Much of this site on adenylyl-sulfate kinase from Betaproteobacteria consists of alanine-rich helices, bordered by a few charged side chains and the chain termini. Such a surface offers few polar groups to pair with, and the chemical problem was to cover it closely without crowding it. All structures and binding changes described here were predicted by a computational model, and none was observed experimentally.

Target sequence: MKKHPSTFWLTGLSAAGKTTLAHALADSLAAAGLACQILDGDVVRQELCRDLGFSREDRCENVRRVAQQCRKINEAGTWAIVALISPYRADRARARQIVGESKFFEVHLATPLSVCEARDPKGLYRKARTGDIANMTGIDDPYEVPLNPELRLDTGTQPLAECVAAAIGLLRLGDIA

Starting binder: SEDEKFRKELKKLLKKLEKAPPKDEKEFKELRKRLKKLFKKAFNNKYSSESYILIGALLFLYVVHRENYKANQ

The predicted pose of the binder on its target:
């Protein structure tokens, strides 16, 4: 019992590769014998945050609820992997406090906006550019780049294998009970 | 060093697995058992970041090979 179950918090723009990385990381950790649970934005919206919209206050509450769930997951012996845009530094800082400083690995997918827009798998960037939707992070809402993430990745230049390996490398930082 | 010997073992295994995936359930089971031991050793020791990264690369390659094997059954 050398390291506590912890949380990988994947933050970045829509289409930066958060969900793809989350699933690959979870599968790799499971192969190593670590039970994992993924909390992605779609699941979170439907299960934890059905009552929330996209205001600054709602985004803050969304992140707070997810962080509380991660703490519960970790306390139950399971690793947590979060795939949320989570655009505000203050909100991610609070999430780190809720989960616990030594159990929180902030992973910034710094994939450039131009790459994310070119991918545009849900058409959300196109809709935001034409004005069909509002409050699109990186277009008409801010994304506050993490200042001191445990790991910074660019899925436009780094293959998935490299991203997963780097994320697993963060386990050397985990606290010892 | 023990860390350097460990990294050499991991690199050799990684090279082997890139060329020759496990062929059946028995080989997958033995590989996973070996990877879990190597992971636990790295996890319980203060080895270099490269050692952890190499273990991560091996775990992901195992997952890829496992999924390809399952898809071909």

The binder engaged the target through its second and third helices. Every edit was made in the binder, and each variant was compared with the incumbent, the best design up to that point.

## Variant 1: positions 52 and 56

Tyr52→Trp and Gly56→Glu altered helix 3, where the tyrosine lay against target Gly169, Leu171 and Arg172 and the glycine grazed Ala165 and Ile168. The variant came out far behind in the prediction. It could not be placed reliably on the target. A larger ring, or a carboxylate facing nonpolar residues, may have prevented close approach.

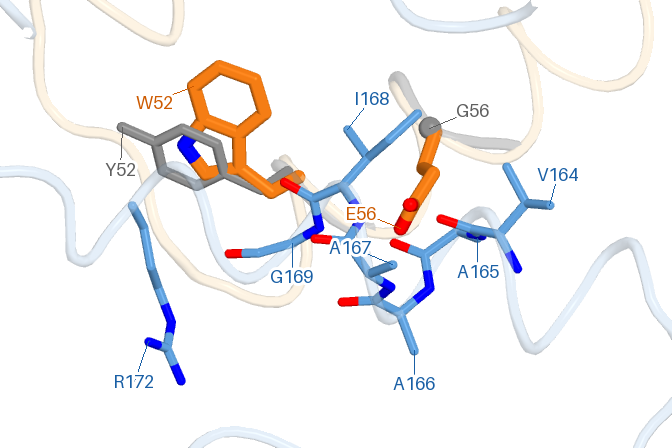
Tyr52→Trp and Gly56→Glu laid onto the earlier pose, with old side chains gray, new ones orange and target residues, including Ala165, Ile168 and Gly169, blue. Throughout, dashed lines are the polar contacts of just the one model drawn; the discussion ignores those that don't recur across predictions.

## Variant 2: positions 46 and 52

Lys46→Gln changed a loop residue with no lasting target contact, and Tyr52→Phe removed the hydroxyl from the ring on target Gly169, Leu171 and Arg172. Predicted binding was stronger, and both edits were carried forward. Phe52 kept those partners, while Gln46 made a backbone hydrogen bond to target Arg172. That bond, less positive charge near the arginine, or a less polar ring could each have helped.

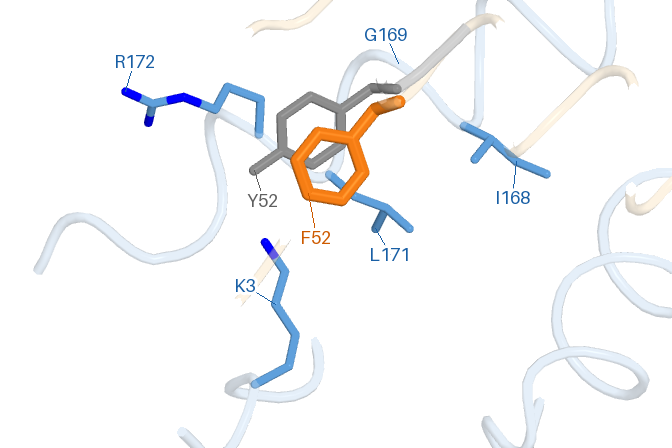
Tyr52→Phe beside target Gly169, Leu171 and Arg172.

## Variant 3: positions 43 and 59

Phe43→Tyr and Leu59→Met came next. In the incumbent, Phe43 of helix 2 touched target Met1, Lys2, Lys3 and Asp175, and Leu59 of helix 3 covered Ser28, Ala31 and Ala32. Predicted binding was much weaker. Tyr43 retained only Lys3, and Met59 exchanged Ala31 for Ile168. Lost terminal contacts or a poorer fit of the flexible methionine might have been responsible.

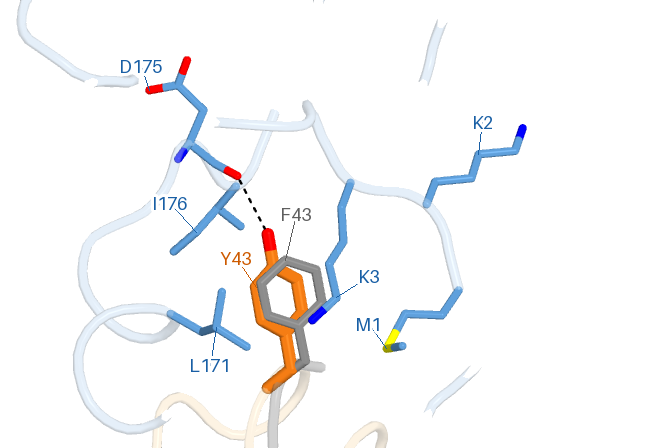
Phe43→Tyr with target Met1, Lys2, Lys3 and Asp175.

## Variant 4: positions 36 and 43

Lys36→Gln replaced a helix 2 residue resting on target Ala32, and Phe43→Glu replaced the ring touching target Met1, Lys2, Lys3 and Asp175. The pair came out ahead in the prediction and joined the incumbent.

Gln36 still touched target Ala32 and added a hydrogen bond to the Ala31 backbone. Glu43 lay along target Lys2 and hydrogen-bonded to the Lys3 backbone. These bonds, and an acid near two lysines, plausibly outweighed two other changes: binder Arg32 lost its packing against target Ala31, and binder Glu67 now sat near the like-charged target Asp27. Neither edit could be credited alone.

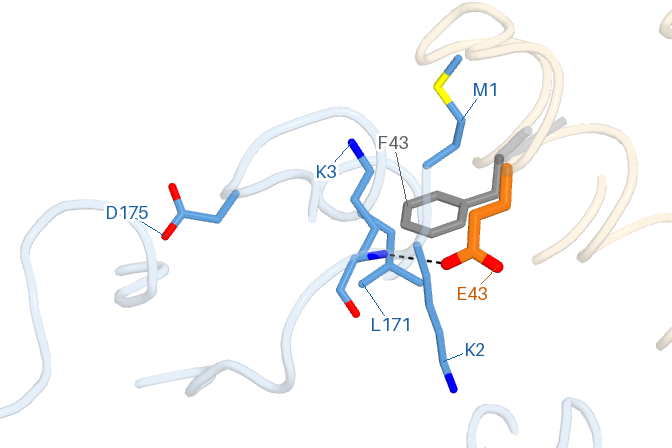
Phe43→Glu with target Met1, Lys2 and Lys3.

## Variant 5: positions 32 and 43

Arg32→Asn shortened a helix 2 residue hydrogen-bonded to the backbone of target Ala30 and Ala31, while Glu43→Trp replaced the partner of target Lys2 and Lys3. Predicted binding was essentially unchanged, and the incumbent stayed. Asn32 kept the Ala31 bond, and Trp43 reached target Lys3, Leu34 and Trp79. Nonpolar contact may have compensated for the lost hydrogen bonds.

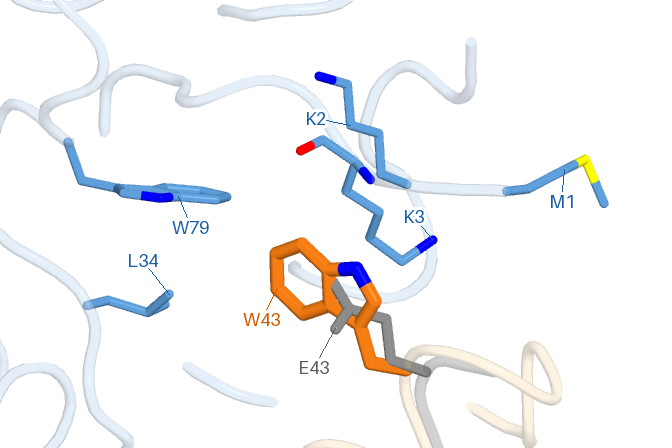
Glu43→Trp near target Lys3, Leu34 and Trp79.

## Variant 6: positions 49 and 63

Ser49→Gly and Val63→Leu changed helix 3 residues that touched target Arg172 and Asp27, respectively. The prediction put this variant well behind. Gly49 only skimmed target Gly169 and Arg172, and Leu63 touched Ser28 as well as Asp27. Binder Glu43 lost its backbone bond to target Lys3, although Glu67 was no longer near Asp27. Glycine may have loosened the helix, or leucine nudged the binder out of position.

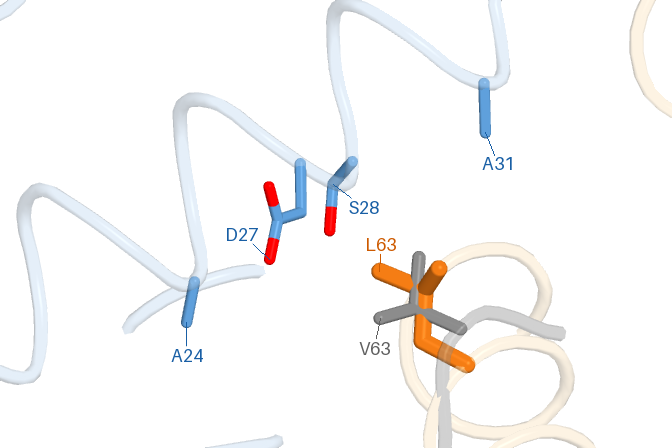
Val63→Leu next to target Asp27 and Ser28.

## Variant 7: positions 53 and 63

Ile53→Leu and Val63→Ile were conservative edits to helix 3 residues contacting target Ala165 and Asp27, respectively. Much weaker binding was predicted. Both new side chains kept the same partners, so the contacts did not explain the loss.

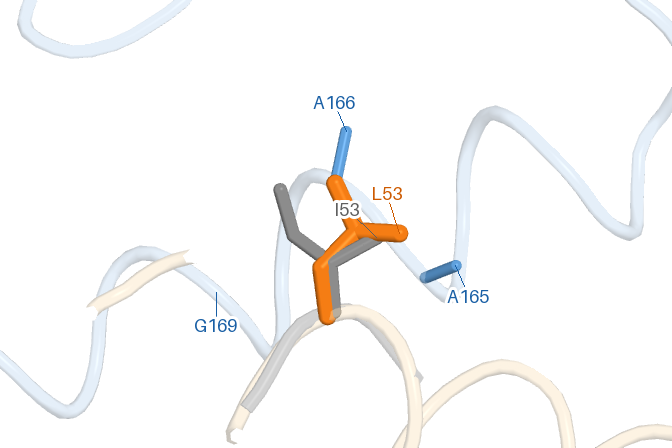
Ile53→Leu facing target Ala165, Ala166 and Gly169.

## Variant 8: positions 39 and 52

Phe39→Thr removed the helix 2 ring covering target Ala32, Leu34 and Leu171, and Phe52→Asp removed the ring on Gly169, Leu171 and Arg172. The variant fell far behind in the prediction, with no dependable binding geometry. Both rings had bordered target Leu171, and short polar side chains probably could not replace that hydrophobic cover.

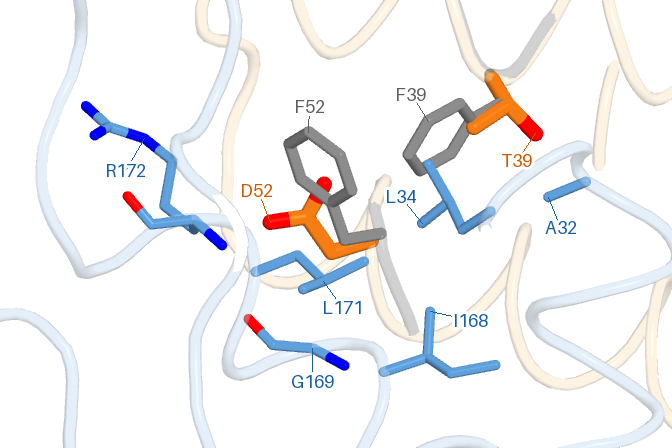
Phe52→Asp and Phe39→Thr laid onto the earlier pose, with target Leu34, Gly169 and Leu171.

## Variant 9: positions 43 and 59

Glu43→Tyr replaced the residue at target Lys2 and Lys3, and Leu59→Phe enlarged the one on Ser28, Ala31 and Ala32. Predicted binding was far weaker. Tyr43 touched target Met1, Lys3 and Ile176 without the backbone bond, and Phe59 missed Ser28. Binder Arg32 and Phe39 gained packing against target Ala31 and Met1, respectively, but Phe60 lost Ala24. Since a ring at 43 had been tolerated in variant 5, disturbed helix 3 packing was a plausible cause.

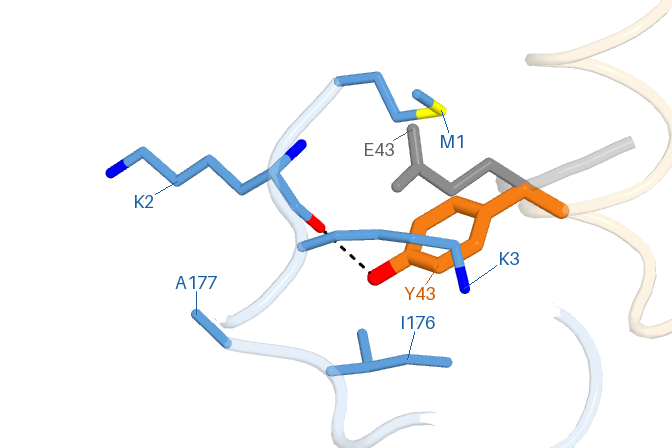
Glu43→Tyr with target Met1, Lys3 and Ile176.

## Variant 10: positions 32 and 47

Arg32→Thr replaced the residue bonded to the backbone of target Ala30 and Ala31, and Tyr47→Phe changed a loop residue with a backbone hydrogen bond to target Arg172. The variant drew about level in the prediction and was not kept. Thr32 merely brushed Ala31, while Phe47 preserved the backbone bond. Neither the arginine's bonds nor the tyrosine's hydroxyl appeared essential.

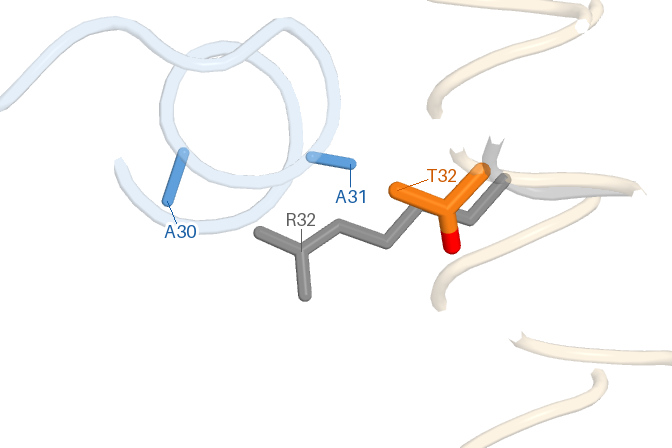
Arg32→Thr beside target Ala30 and Ala31.

## Variant 11: positions 52 and 56

Phe52→Met replaced the ring on target Gly169, Leu171 and Arg172, and Gly56→Ala added a methyl group where the binder grazed Val164, Ala165 and Ile168. Predicted binding was much weaker, and the binder's placement became uncertain. Even a methyl may have been too large there, although losing the flat ring was also a possible cause.

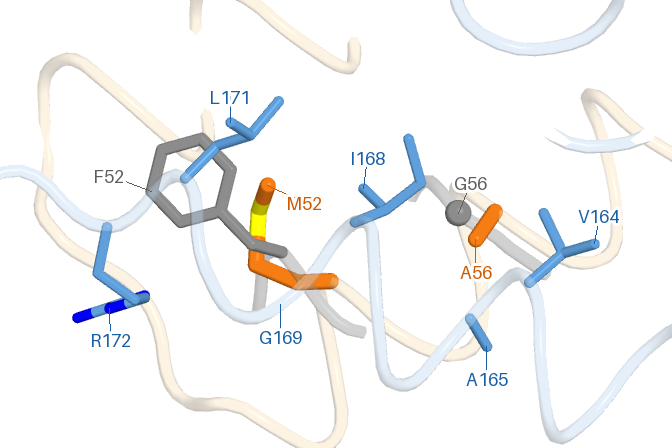
Phe52→Met and Gly56→Ala with target Ala165, Ile168, Gly169 and Leu171.

## Variant 12: positions 43 and 60

Glu43→Lys reversed the charge beside target Lys2 and Lys3, and Phe60→Ser removed a helix 3 ring lying among Ala24, Leu160, Ala161 and Val164. This variant came out far behind in the prediction. The binder shifted, Lys43 held no persistent contact, and Ser60 reached only Ala161. Charge repulsion and an uncovered hydrophobic patch could both have contributed.

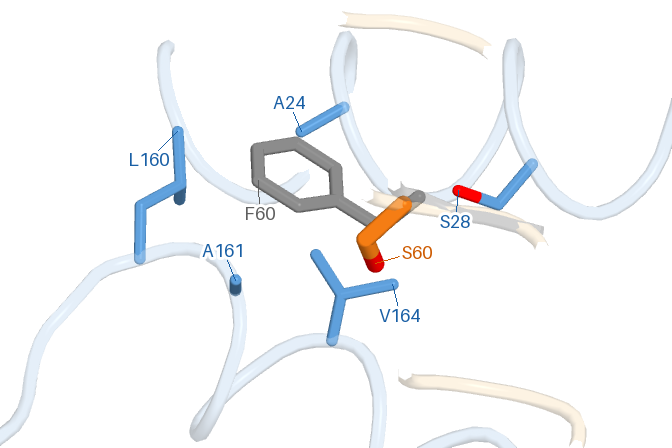
Phe60→Ser with target Ala24, Leu160, Ala161 and Val164.

## Variant 13: positions 39 and 52

Phe39→Pro replaced the ring over target Ala32, Leu34 and Leu171, while Phe52→Tyr restored the original residue against Gly169, Leu171 and Arg172. The model predicted far weaker binding. Tyr52 kept those contacts, whereas Pro39 only grazed Ala32. Proline was the likelier cause, since it gave up both leucine contacts and cannot donate a helical backbone hydrogen bond.

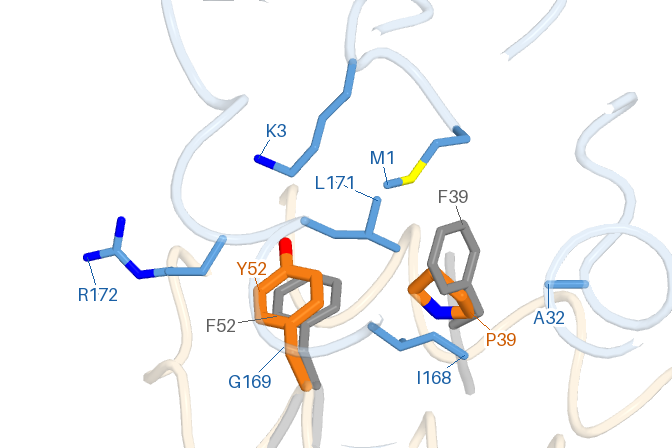
Phe52→Tyr and Phe39→Pro near target Ala32, Gly169 and Leu171.

## Variant 14: positions 53 and 62

Ile53→Leu, at target Ala165, was paired with Tyr62→Phe, which changed a helix 3 ring on target Ala31. The variant came out behind in the prediction. Both contacts persisted, binder Gln46 made a backbone bond to target Arg172, and Glu67 was no longer near target Asp27, none of which explained the decline. Leu53 was shared with variant 7, suggesting that isoleucine's branching fitted better.

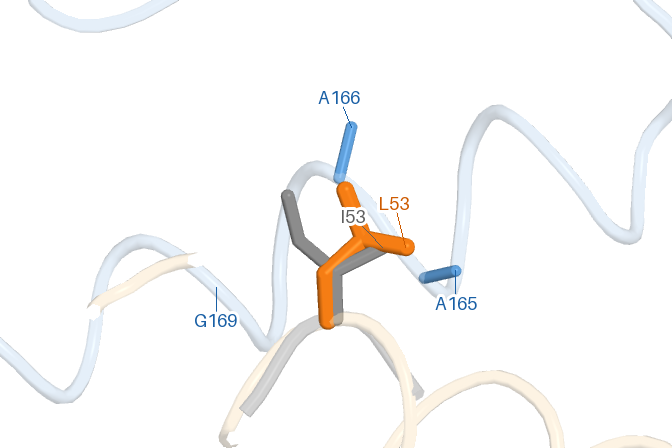
Ile53→Leu with target Ala165, Ala166 and Gly169.

## Variant 15: positions 39 and 57

Phe39→Tyr added a hydroxyl to the ring on target Ala32, Leu34 and Leu171, and Ala57→Ile enlarged a helix 3 residue in faint contact with target Ala165. Predicted binding stayed about the same, as did the contacts of both positions, and the incumbent remained. Binder Glu43 additionally touched target Met1. An aromatic ring seemed sufficient at 39, and position 57 probably pointed away from the tight interface.

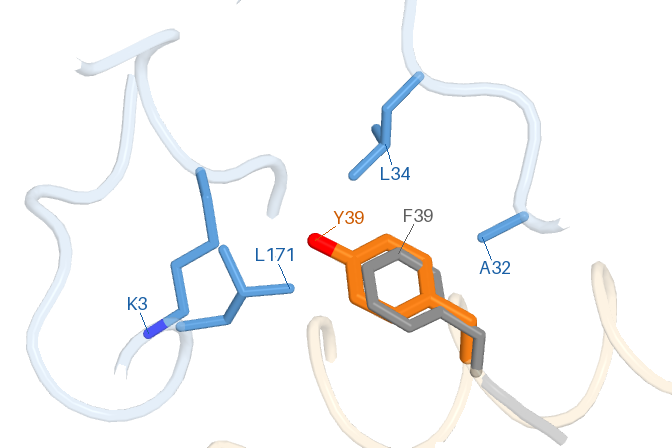
Phe39→Tyr with target Ala32, Leu34 and Leu171.

## Variant 16: positions 60 and 63

Phe60→Trp enlarged the ring among target Ala24, Leu160, Ala161 and Val164, and Val63→Thr added polarity against target Asp27. Predicted binding was substantially weaker. Trp60 lost Leu160, Thr63 still touched Asp27, and binder Glu67 was no longer close to that acid. The indole may have fitted poorly, though threonine's lower helix propensity could also have mattered.

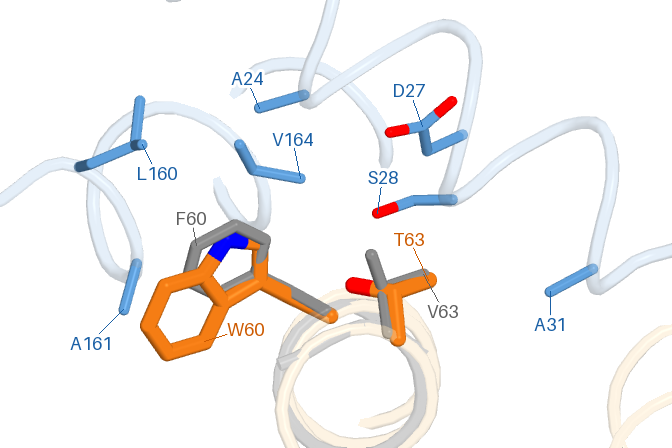
Phe60→Trp and Val63→Thr with target Ala24, Asp27, Leu160 and Val164.

## Variant 17: positions 56 and 60

Gly56→Leu added bulk facing target Val164, Ala165 and Ile168, and Phe60→Tyr added a hydroxyl to the ring among Ala24, Leu160, Ala161 and Val164. The prediction left the variant far behind, without a trustworthy placement. Leucine probably held the helices apart, and burying a hydroxyl may have added to the cost.

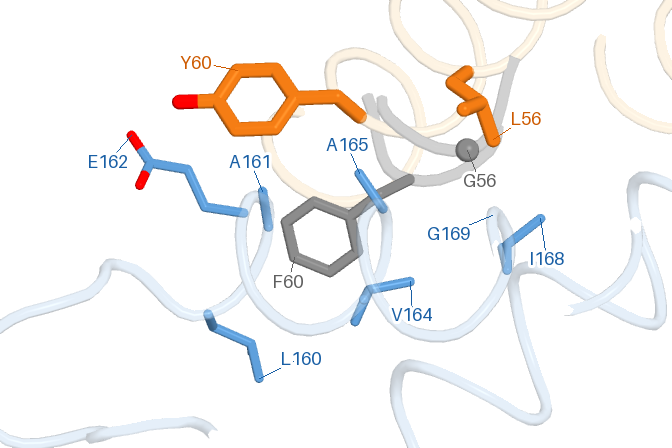
Phe60→Tyr and Gly56→Leu with target Leu160, Val164, Ala165 and Ile168.

## Variant 18: positions 39 and 56

Phe39→Arg introduced a charge where the ring had covered target Ala32, Leu34 and Leu171, and Gly56→Trp replaced the residue skimming Val164, Ala165 and Ile168. Binding was predicted to be far weaker, and no convincing complex emerged. A charge on nonpolar surface or an indole in a narrow gap could each have disrupted the interface.

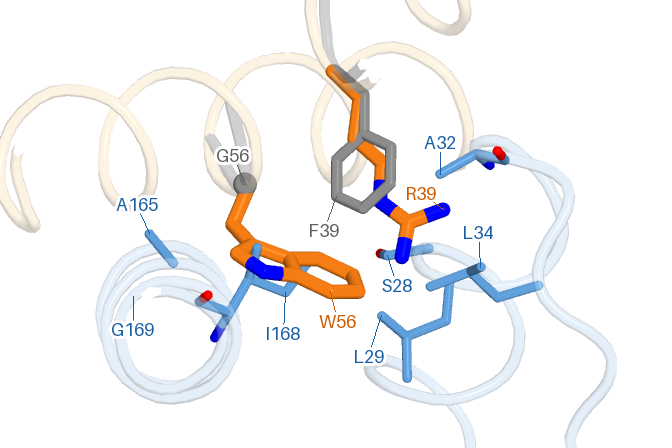
Gly56→Trp and Phe39→Arg laid onto the earlier pose, with target Ala32, Leu34, Ala165 and Ile168.

## The final design

Variant 4 was the best overall, carrying Lys36→Gln, Phe43→Glu, Lys46→Gln and Tyr52→Phe. It came out far ahead of the start in the prediction, with a confidently modelled interface. In this complex, binder Gln46 touched target Ile176, and Tyr47 made the backbone bond to target Arg172.

Final binder: SEDEKFRKELKKLLKKLEKAPPKDEKEFKELRKRLQKLFKKAENNQYSSESFILIGALLFLYVVHRENYKANQ

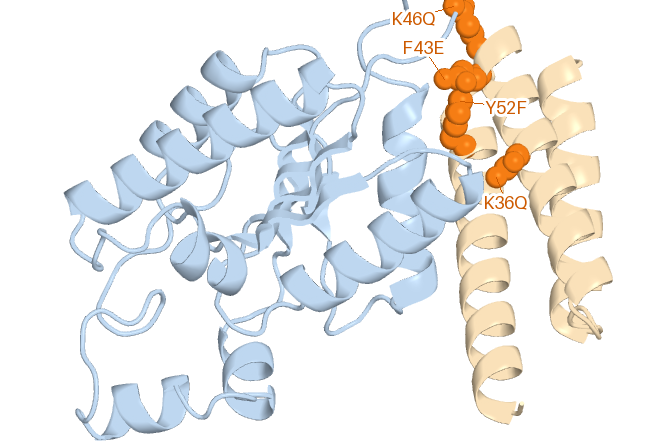
The whole final complex, with the target pale blue, the binder pale orange and side chains that differ from the start as orange spheres.

## What the target wants

The predictions favored a close-fitting hydrophobic core, although paired edits left individual contributions uncertain. Binder Phe39 and Phe52 flanked target Leu171, with tyrosine also tolerated at 39, and Phe60 covered target Ala24, Leu160, Ala161 and Val164. Between the helix 3 rings, Gly56 appeared to allow close approach: every variant with a side chain there, even alanine, lacked a reliable placement. Ile53, Leu59 and Val63 were best left alone, since even similar replacements accompanied weaker predicted binding.

At the rim, the predictions favored polar groups able to reach the target backbone, namely Gln36 at target Ala31 and Glu43 at target Lys3, along with a binder loop bonded to target Arg172. Binder positions 32, 47 and 57 accepted the replacements tried, and tryptophan was an alternative at 43. The features to avoid were bulk at 56, loss of the rings at 39, 52 or 60, proline in helix 2, and probably a positive charge facing the target's N-terminal lysines.